Student: The target is a Sel1 repeat family protein: MAIRLFGKHRNKTEKKAEMKYNEGMTFIANGYWDEAFAPICEAAELGHRGATGQLAMMYFFGKGCECNKNEGMRLLKLSAERGNPYSCYAFAALFDNGAAGITAEEAEAMCRIAAEAGVEEAEERLKRGFGNQRQIEKD

The starting minibinder is: MSRRERRREKRERFEKAFDEAQERMREEYQKIEEKAKGKDPKEREEYRKQFRKLVEKLFRIHMKLFMMWEEYEEEEE

Co-folded model of the target and the binder:
């Protein structure tokens, strides 16, 4: 394969998204949740996987915005679809807690994605399985 | 123990864990910022790496807090 000469990094959108995510997380680290909302939203709009999951948590907790479980669920699903490992695990755990609209197959698939990415909690959960030996052997 | 009492206990545990995590996060960030203060850009890169690790840790902490939060919310119907 021919070696191509590259100029400066061409992914300015990803760099901007990362900068906004770090700005928001700096506010969050210092307890300034209201100030964190705008930069986290901007990072999520630019496609930052971590920001989308963090925004979902903000809606669930009611931090930096009014609590909105429906929006939190929507954003968590979006973050998981984008491959954020901890969002995948959180999505699977919602199934265990009885959240509506999640099938056992979806939860298991998401838990496997998280486990393959090294999320210890997902590795542990997957060992117990969504399809226990008892369920598999059931008549 | 009544269902309302169990729910109150879970809420109090969540709020305490949330506040403790917030205080620790603030302390860890302040330490990184203080060490980076007055450093040239090249030396600051090491502290930027430390901050990125802190950000990853913050996200993991928030996911664990979410599990505690979701657990106590289950009892509300």
């Amino acid at each position: 394969m021919a070696i191509r000469l590259f100029g400066k990094h061409r992914n300015k959108t990803e760099k901007k998204a990362e900068m906004k995510y770090n700005e928001g997380m700096t506010f969050i680290a210092n307890g300034y949740w209201d100030e964190a909302f705008a930069p986290i939203c901007e990072a999520a709009e630019l496609g930052h996987r971590g920001a989308t999951g963090q925004l979902a948590m903000m809606y669930f907790f009611g931090k930096g915005c009014e609590c909105n479980k429906n929006e939190g669920m929507r954003l968590l699903k979006l973050s998981a679809e984008r491959g954020n490992p901890y969002s995948c695990y959180a999505f699977a755990a919602l199934f265990d807690n009885g959240a509506a609209g999640i099938t056992a197959e979806e939860a298991e698939a998401m838990c496997r994605i998280a486990a393959e990415a090294g999320v210890e909690e997902a590795e542990e959960r997957l060992k117990r399985g969504f399809g226990n030996q008892r369920q598999i052997e059931k008549d | 123990m009544s269902r309302r009492e169990r729910r109150r206990e879970k809420r109090e545990r969540f709020e305490k864990a949330f506040d403790e995590a917030q205080e620790r996060m603030r302390e860890e960030y302040q330490k990184i910022e203080e060490k980076a203060k007055g450093k040239d850009p090249k030396e600051r890169e090491e502290y930027r790496k430390q901050f990125r690790k802190l950000v990853e840790k913050l996200f993991r902490i928030h996911m664990k807090l979410f599990m505690m939060w979701e657990e106590y919310e289950e009892e509300e119907e």

Tutor: Every structure and outcome here reflects how a prediction model sees the interface, and none comes from a laboratory measurement.

Student: What does E74D do in the first round?

Tutor: It is computed to be neutral, so the parent sequence stays. Binder Glu74, on helix 2, only grazes target Asn97. The shorter aspartate keeps the charge and brushes Asn97 and Ala99, so little changes.

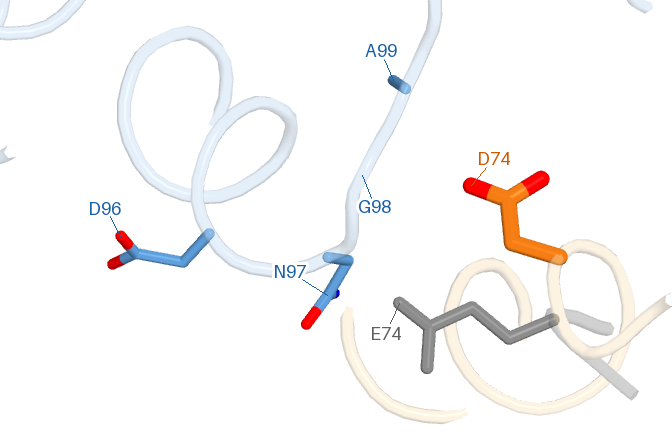
E74D near target Asn97 and Ala99, with the old side chain gray, the new one orange and target residues blue. Here and below, any dashes link polar atoms that lie close in one sampled model; the text follows the consensus of the predictions, so the two can differ.

Student: What about Q22M+F66L?

Tutor: The pair is computed to be strongly unfavorable. Binder Gln22, on helix 1, hydrogen-bonds to target Trp33 and the backbone of Ile28 and Ala29, while binder Phe66, on helix 2, nestles among target Met57, Phe60, Phe61 and Leu94. The mutant loses both an amide and an aromatic ring and cannot be placed reliably; either loss could be responsible.

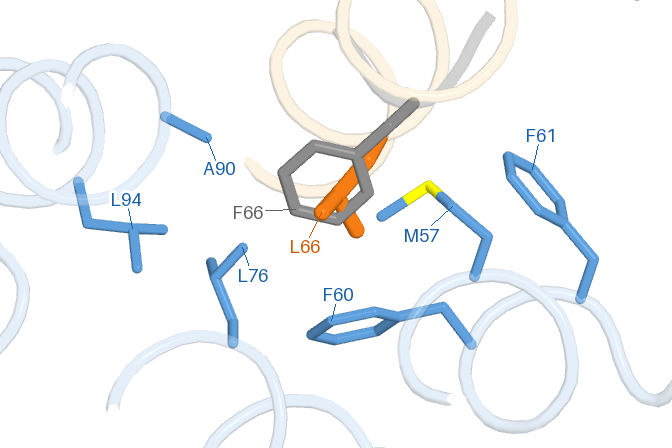
F66L among target Met57, Phe60, Phe61 and Leu94.

Student: How does F18Y+R26K fare on helix 1?

Tutor: It is computed to be very unfavorable. Binder Phe18 lies against target Trp33, Phe61 and Lys63, whereas tyrosine, with its added hydroxyl, merely skims Trp33 and Lys63. Lys26 loses Arg26's backbone hydrogen bond to target Ala29, and binder Gln22 loses its bond to Trp33. Two conservative changes apparently loosen the whole patch.

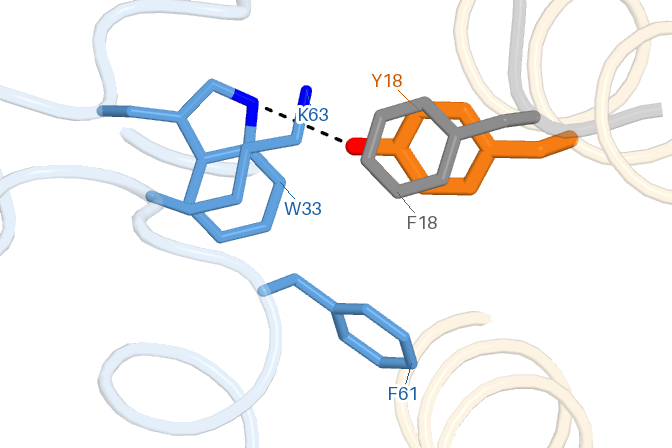
F18Y beside target Trp33, Phe61 and Lys63.

Student: And F66N by itself?

Tutor: That mutation is computed to be strongly unfavorable, leaving no dependable binding arrangement. A small polar amide replaces the ring that sits among target Met57, Phe60, Phe61 and Leu94. This hydrophobic pocket probably needs a large nonpolar occupant.

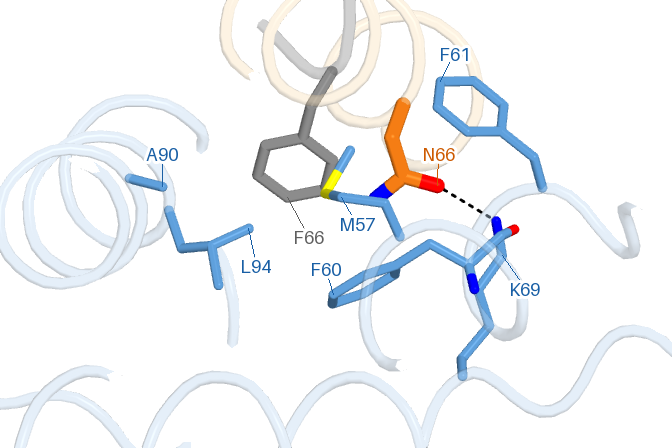
F66N with target Met57, Phe60, Phe61 and Leu94.

Student: What happens with K64R?

Tutor: This round is computed to be neutral, and the parent sequence stands. Lysine and arginine at this helix 2 position both form a salt bridge with target Glu121, so either positive group seems to serve.

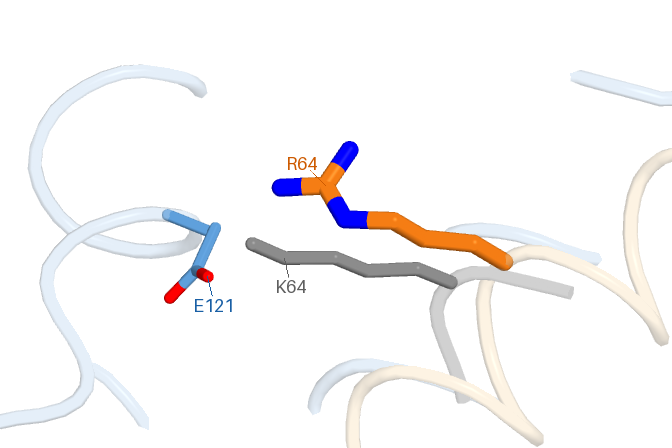
K64R opposite target Glu121.

Student: How about F14K+Q22E?

Tutor: Together they are computed to be highly unfavorable, and the binder's placement becomes uncertain. Lysine replaces a helix 1 ring that rests on target Phe61. Glutamate, unlike Gln22, cannot donate hydrogen bonds to the target's backbone carbonyls. Both are plausible costs, but this round cannot separate them.

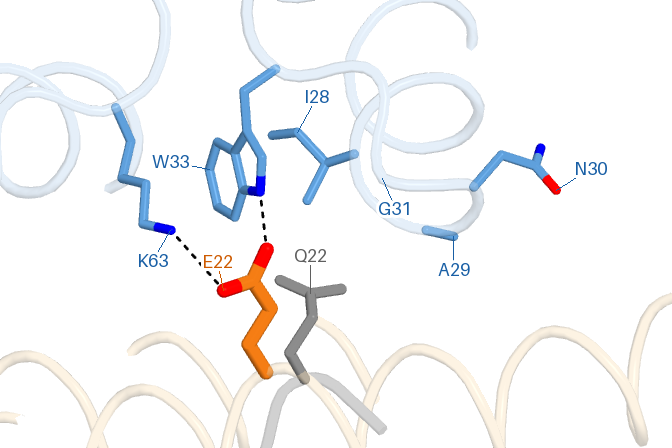
Q22E near target Ile28, Ala29 and Trp33.

Student: What comes of L65V?

Tutor: It is computed to be unfavorable. Binder Leu65, on helix 2, lightly touches target Phe61, and valine makes no consistent contact. So small a loss hardly explains the result, though valine's weaker preference for helices may contribute.

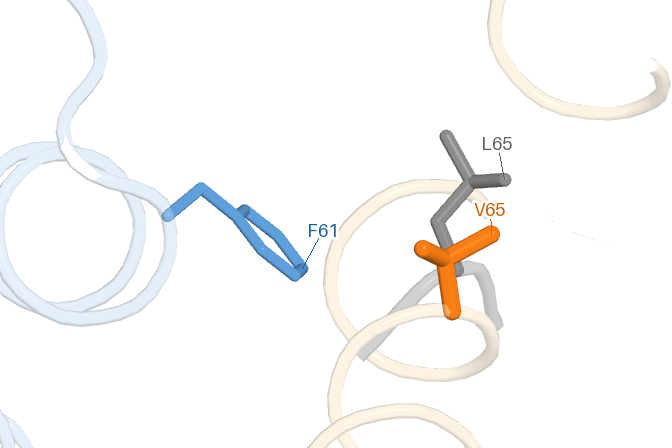
L65V next to target Phe61.

Student: And M63S+F66N?

Tutor: The combination is computed to be strongly unfavorable, with no trustworthy placement. Binder Met63 normally fits against target Met57, Tyr86 and Ala90, one helical turn from Phe66, and both positions now become small and polar. Since F66N is already damaging alone, serine's share is unknown.

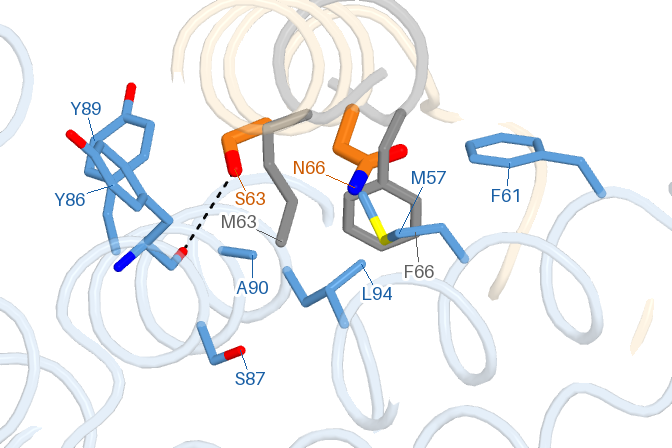
M63S+F66N facing target Met57, Phe61, Tyr86, Ala90 and Leu94.

Student: What does M63A do on its own?

Tutor: Alanine there is computed to be unfavorable. It gives up methionine's packing with target Met57 and Tyr86 and only just reaches Ala90. Binder His62 picks up contact with Met57, but a methyl group probably leaves too much space unfilled.

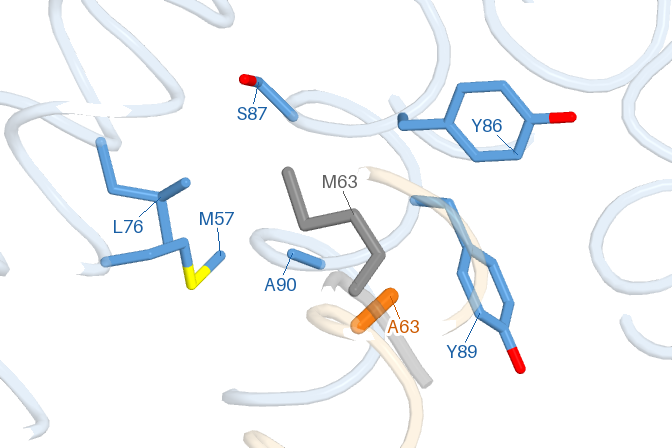
M63A near target Met57, Tyr86 and Ala90.

Student: How does M63V+E74R turn out?

Tutor: It is computed to be favorable and becomes the parent sequence. Val63 keeps the packing with target Met57 and Tyr86, though not Ala90, and binder His62 gains contact with Met57. Arg74 grazes target Asn97 and Asp139. A compact hydrophobic group may fit well, or the reversed charge may suit Asp139, but neither mutation can take the credit alone.

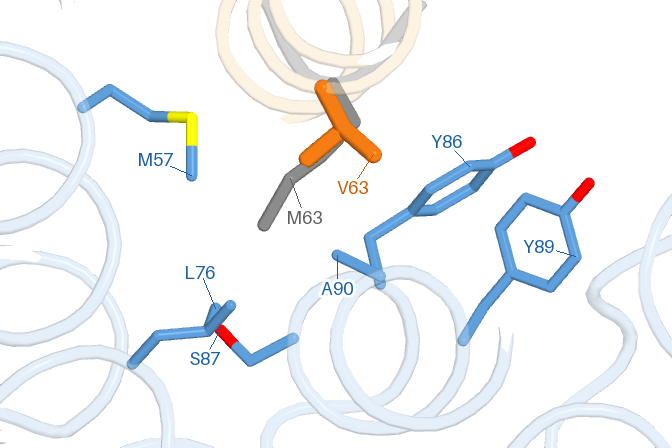
M63V beside target Met57, Tyr86 and Ala90.

Student: What about F14Y+R60I on that parent?

Tutor: This pair is computed to be unfavorable. Ile60, on helix 2, leans on target Tyr86 as arginine does. However, Tyr14 loses Phe14's contact with target Phe61, and binder Phe18 also leaves that ring. New contacts, including binder Trp69 with Phe61, apparently do not compensate.

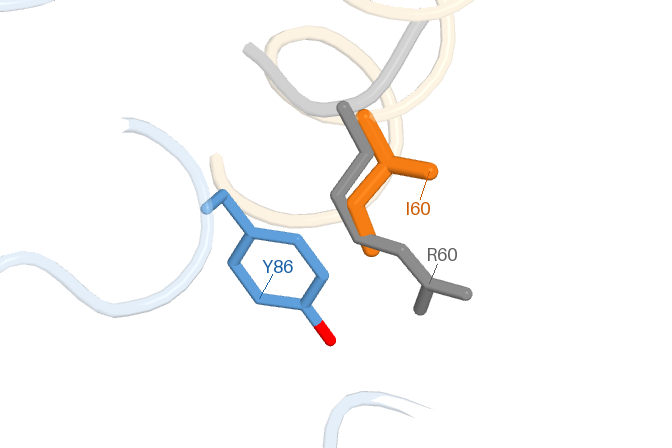
R60I against target Tyr86.

Student: And L58H?

Tutor: The change is computed to be neutral and is not kept. Binder Leu58, on helix 2, covers target Met25 and Ala29, while the more polar histidine finds no lasting partner. The binder's own Met25 now meets Ala29, which may offset the loss.

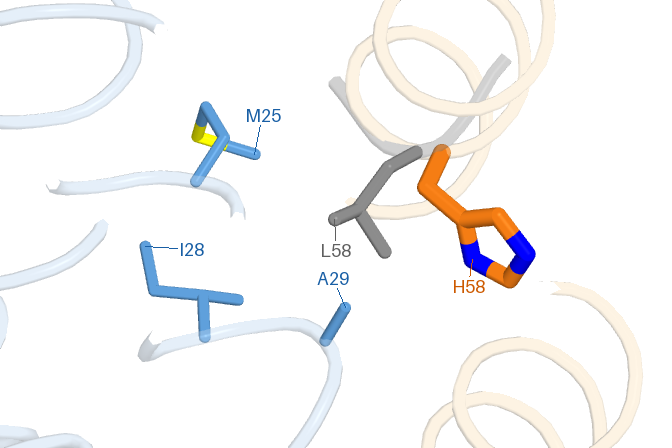
L58H near target Met25, Ile28 and Ala29.

Student: What is the outcome for H62A+E70F?

Tutor: These helix 2 mutations are computed to be strongly unfavorable. Ala62 still touches target Met57 and Phe61 but lacks histidine's hydrogen bond to Gln54 and its packing with Trp33. Phe70 retains glutamate's contacts with target Leu94 and Asn97 and adds Ala99, while several helix 1 contacts disappear. Losing histidine looks the likelier cause, although it is not isolated.

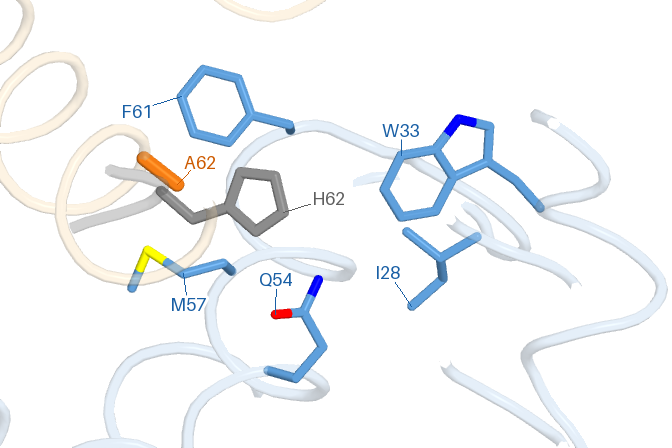
H62A among target Trp33, Gln54, Met57 and Phe61.

Student: How does F18Y+Q22H compare with the parent sequence?

Tutor: It is computed to be very unfavorable. Tyr18 contacts target Phe61 and Lys63 but loses Trp33. His22 rests against Trp33 without any of glutamine's hydrogen bonds, and binder Arg26 loses its bond to the backbone of target Asn30. A rigid ring may be unable to reproduce the amide's geometry.

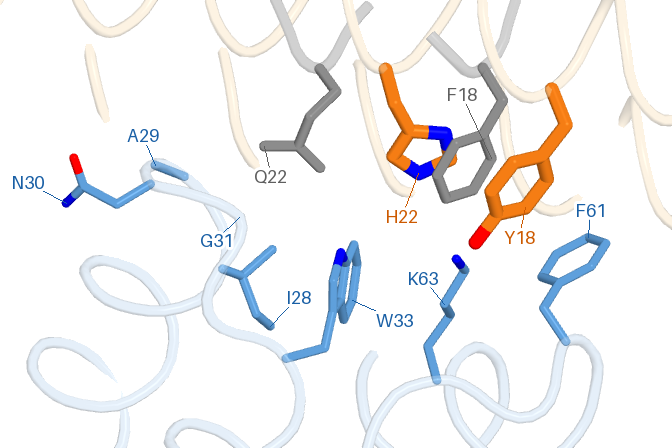
F18Y+Q22H with target Ile28, Ala29, Trp33, Phe61 and Lys63.

Student: What about R26K+R74K?

Tutor: That round is computed to be neutral, so both arginines stay. Lys26 loses the bond to the backbone of target Asn30 but still packs there and keeps the backbone bond with Ala29. Lys74 remains peripheral, near target Asn97 and Gly98. This tolerance suggests that tyrosine is the larger problem in F18Y+R26K.

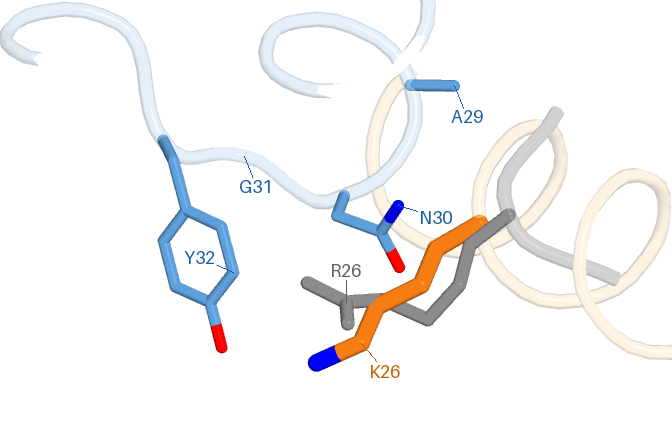
R26K beside target Ala29 and Asn30.

Student: And M25F in the binder?

Tutor: It too is computed to be neutral and is left out. Methionine on helix 1 only brushes target Ala29, whereas phenylalanine spreads over target Met25, Ile28 and Ala29. Meanwhile, binder Gln22 loses its hydrogen bonds to Ala29 and Trp33, so the added packing may be cancelled by disturbing a neighbor.

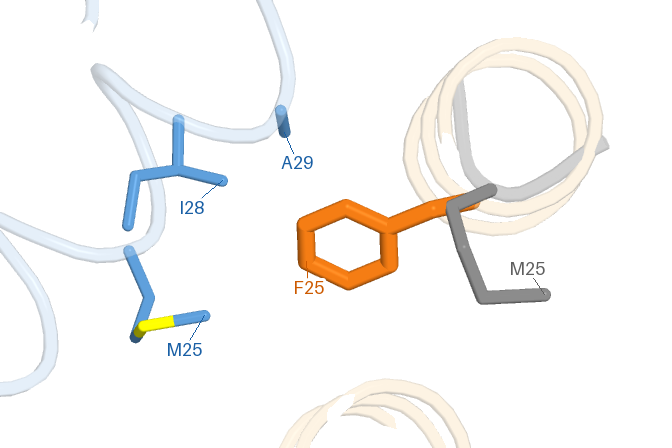
Binder M25F facing target Met25, Ile28 and Ala29.

Student: What does E71R do?

Tutor: It is computed to be favorable and joins the parent sequence. Glu71, on helix 2, has no stable partner, but the longer arginine lies against target Asn97 and hydrogen-bonds to it. Elsewhere, binder Arg11 bonds to the backbone of target Phe60, and binder Asp19 forms a salt bridge with target Lys63. These gains seem to outweigh losses that include Phe14's contact with target Phe61 and Gln22's bond to target Trp33.

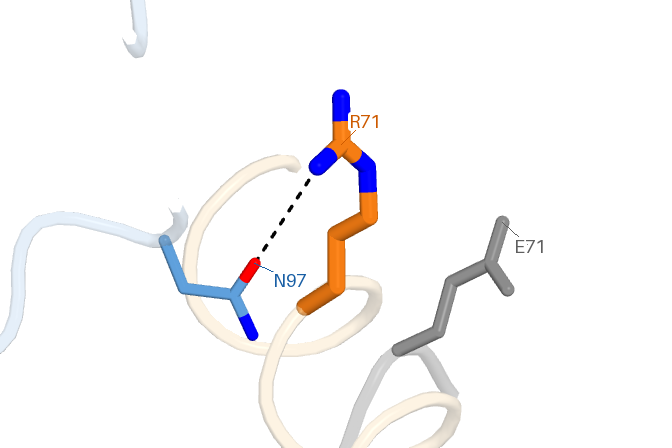
E71R next to target Asn97.

Student: How does V63I fare?

Tutor: Isoleucine is computed to be unfavorable, so valine stays. It keeps contact with target Met57 but trades Tyr86 for Ala90, and binder Lys64 also loses its packing with Tyr86. Both side chains are branched and hydrophobic, which suggests that exact shape matters here.

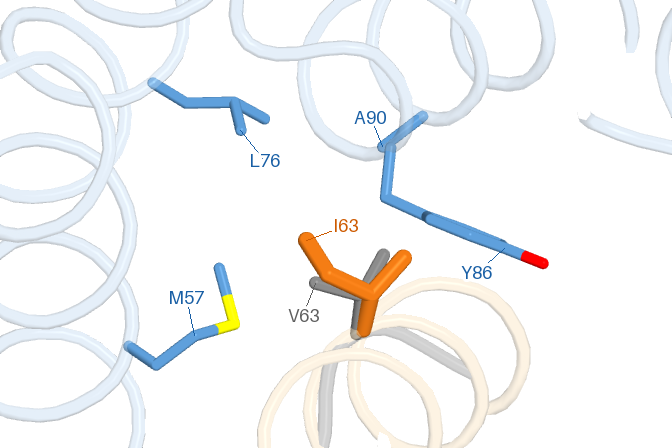
V63I among target Met57, Tyr86 and Ala90.

Student: Which design is best overall?

Tutor: The one carrying M63V+E71R+E74R, which is computed to be far more favorable than the start and has a confidently predicted interface: MSRRERRREKRERFEKAFDEAQERMREEYQKIEEKAKGKDPKEREEYRKQFRKLVEKLFRIHVKLFMMWERYEREEE

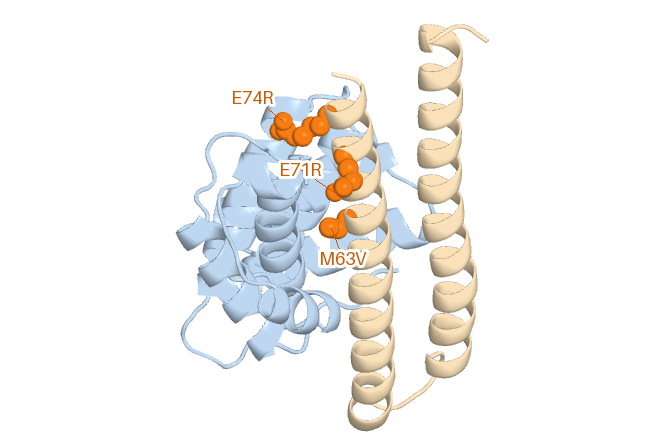
The final complex, with the target pale blue, the binder pale orange and the side chains of M63V+E71R+E74R as orange spheres.

Student: So what does this target want from a binder?

Tutor: The predictions favor a hydrophobic center on helix 2. Binder Phe66 fills the pocket around target Met57, Phe60, Phe61 and Leu94, and Val63 spans target Met57 and Tyr86. Beside them, binder His62 meets target Trp33 and Met57, and the untested Phe59 and Met67 extend the packing. On helix 1, they favor keeping Phe18 against target Trp33 and Phe61, and Gln22 as a hydrogen-bond donor to the backbone of target Ile28 and Ala29, although the evidence for positions 18, 22 and 62 comes from paired mutations.

Toward the edge, they favor binder Arg71 reaching target Asn97 and accept either lysine or arginine at position 64 opposite target Glu121. Binder positions 25, 26, 58 and 74 show some tolerance. The predictions argue against a small polar residue at 66, alanine or isoleucine at 63, valine at 65, and combinations that disrupt the patch around target Trp33.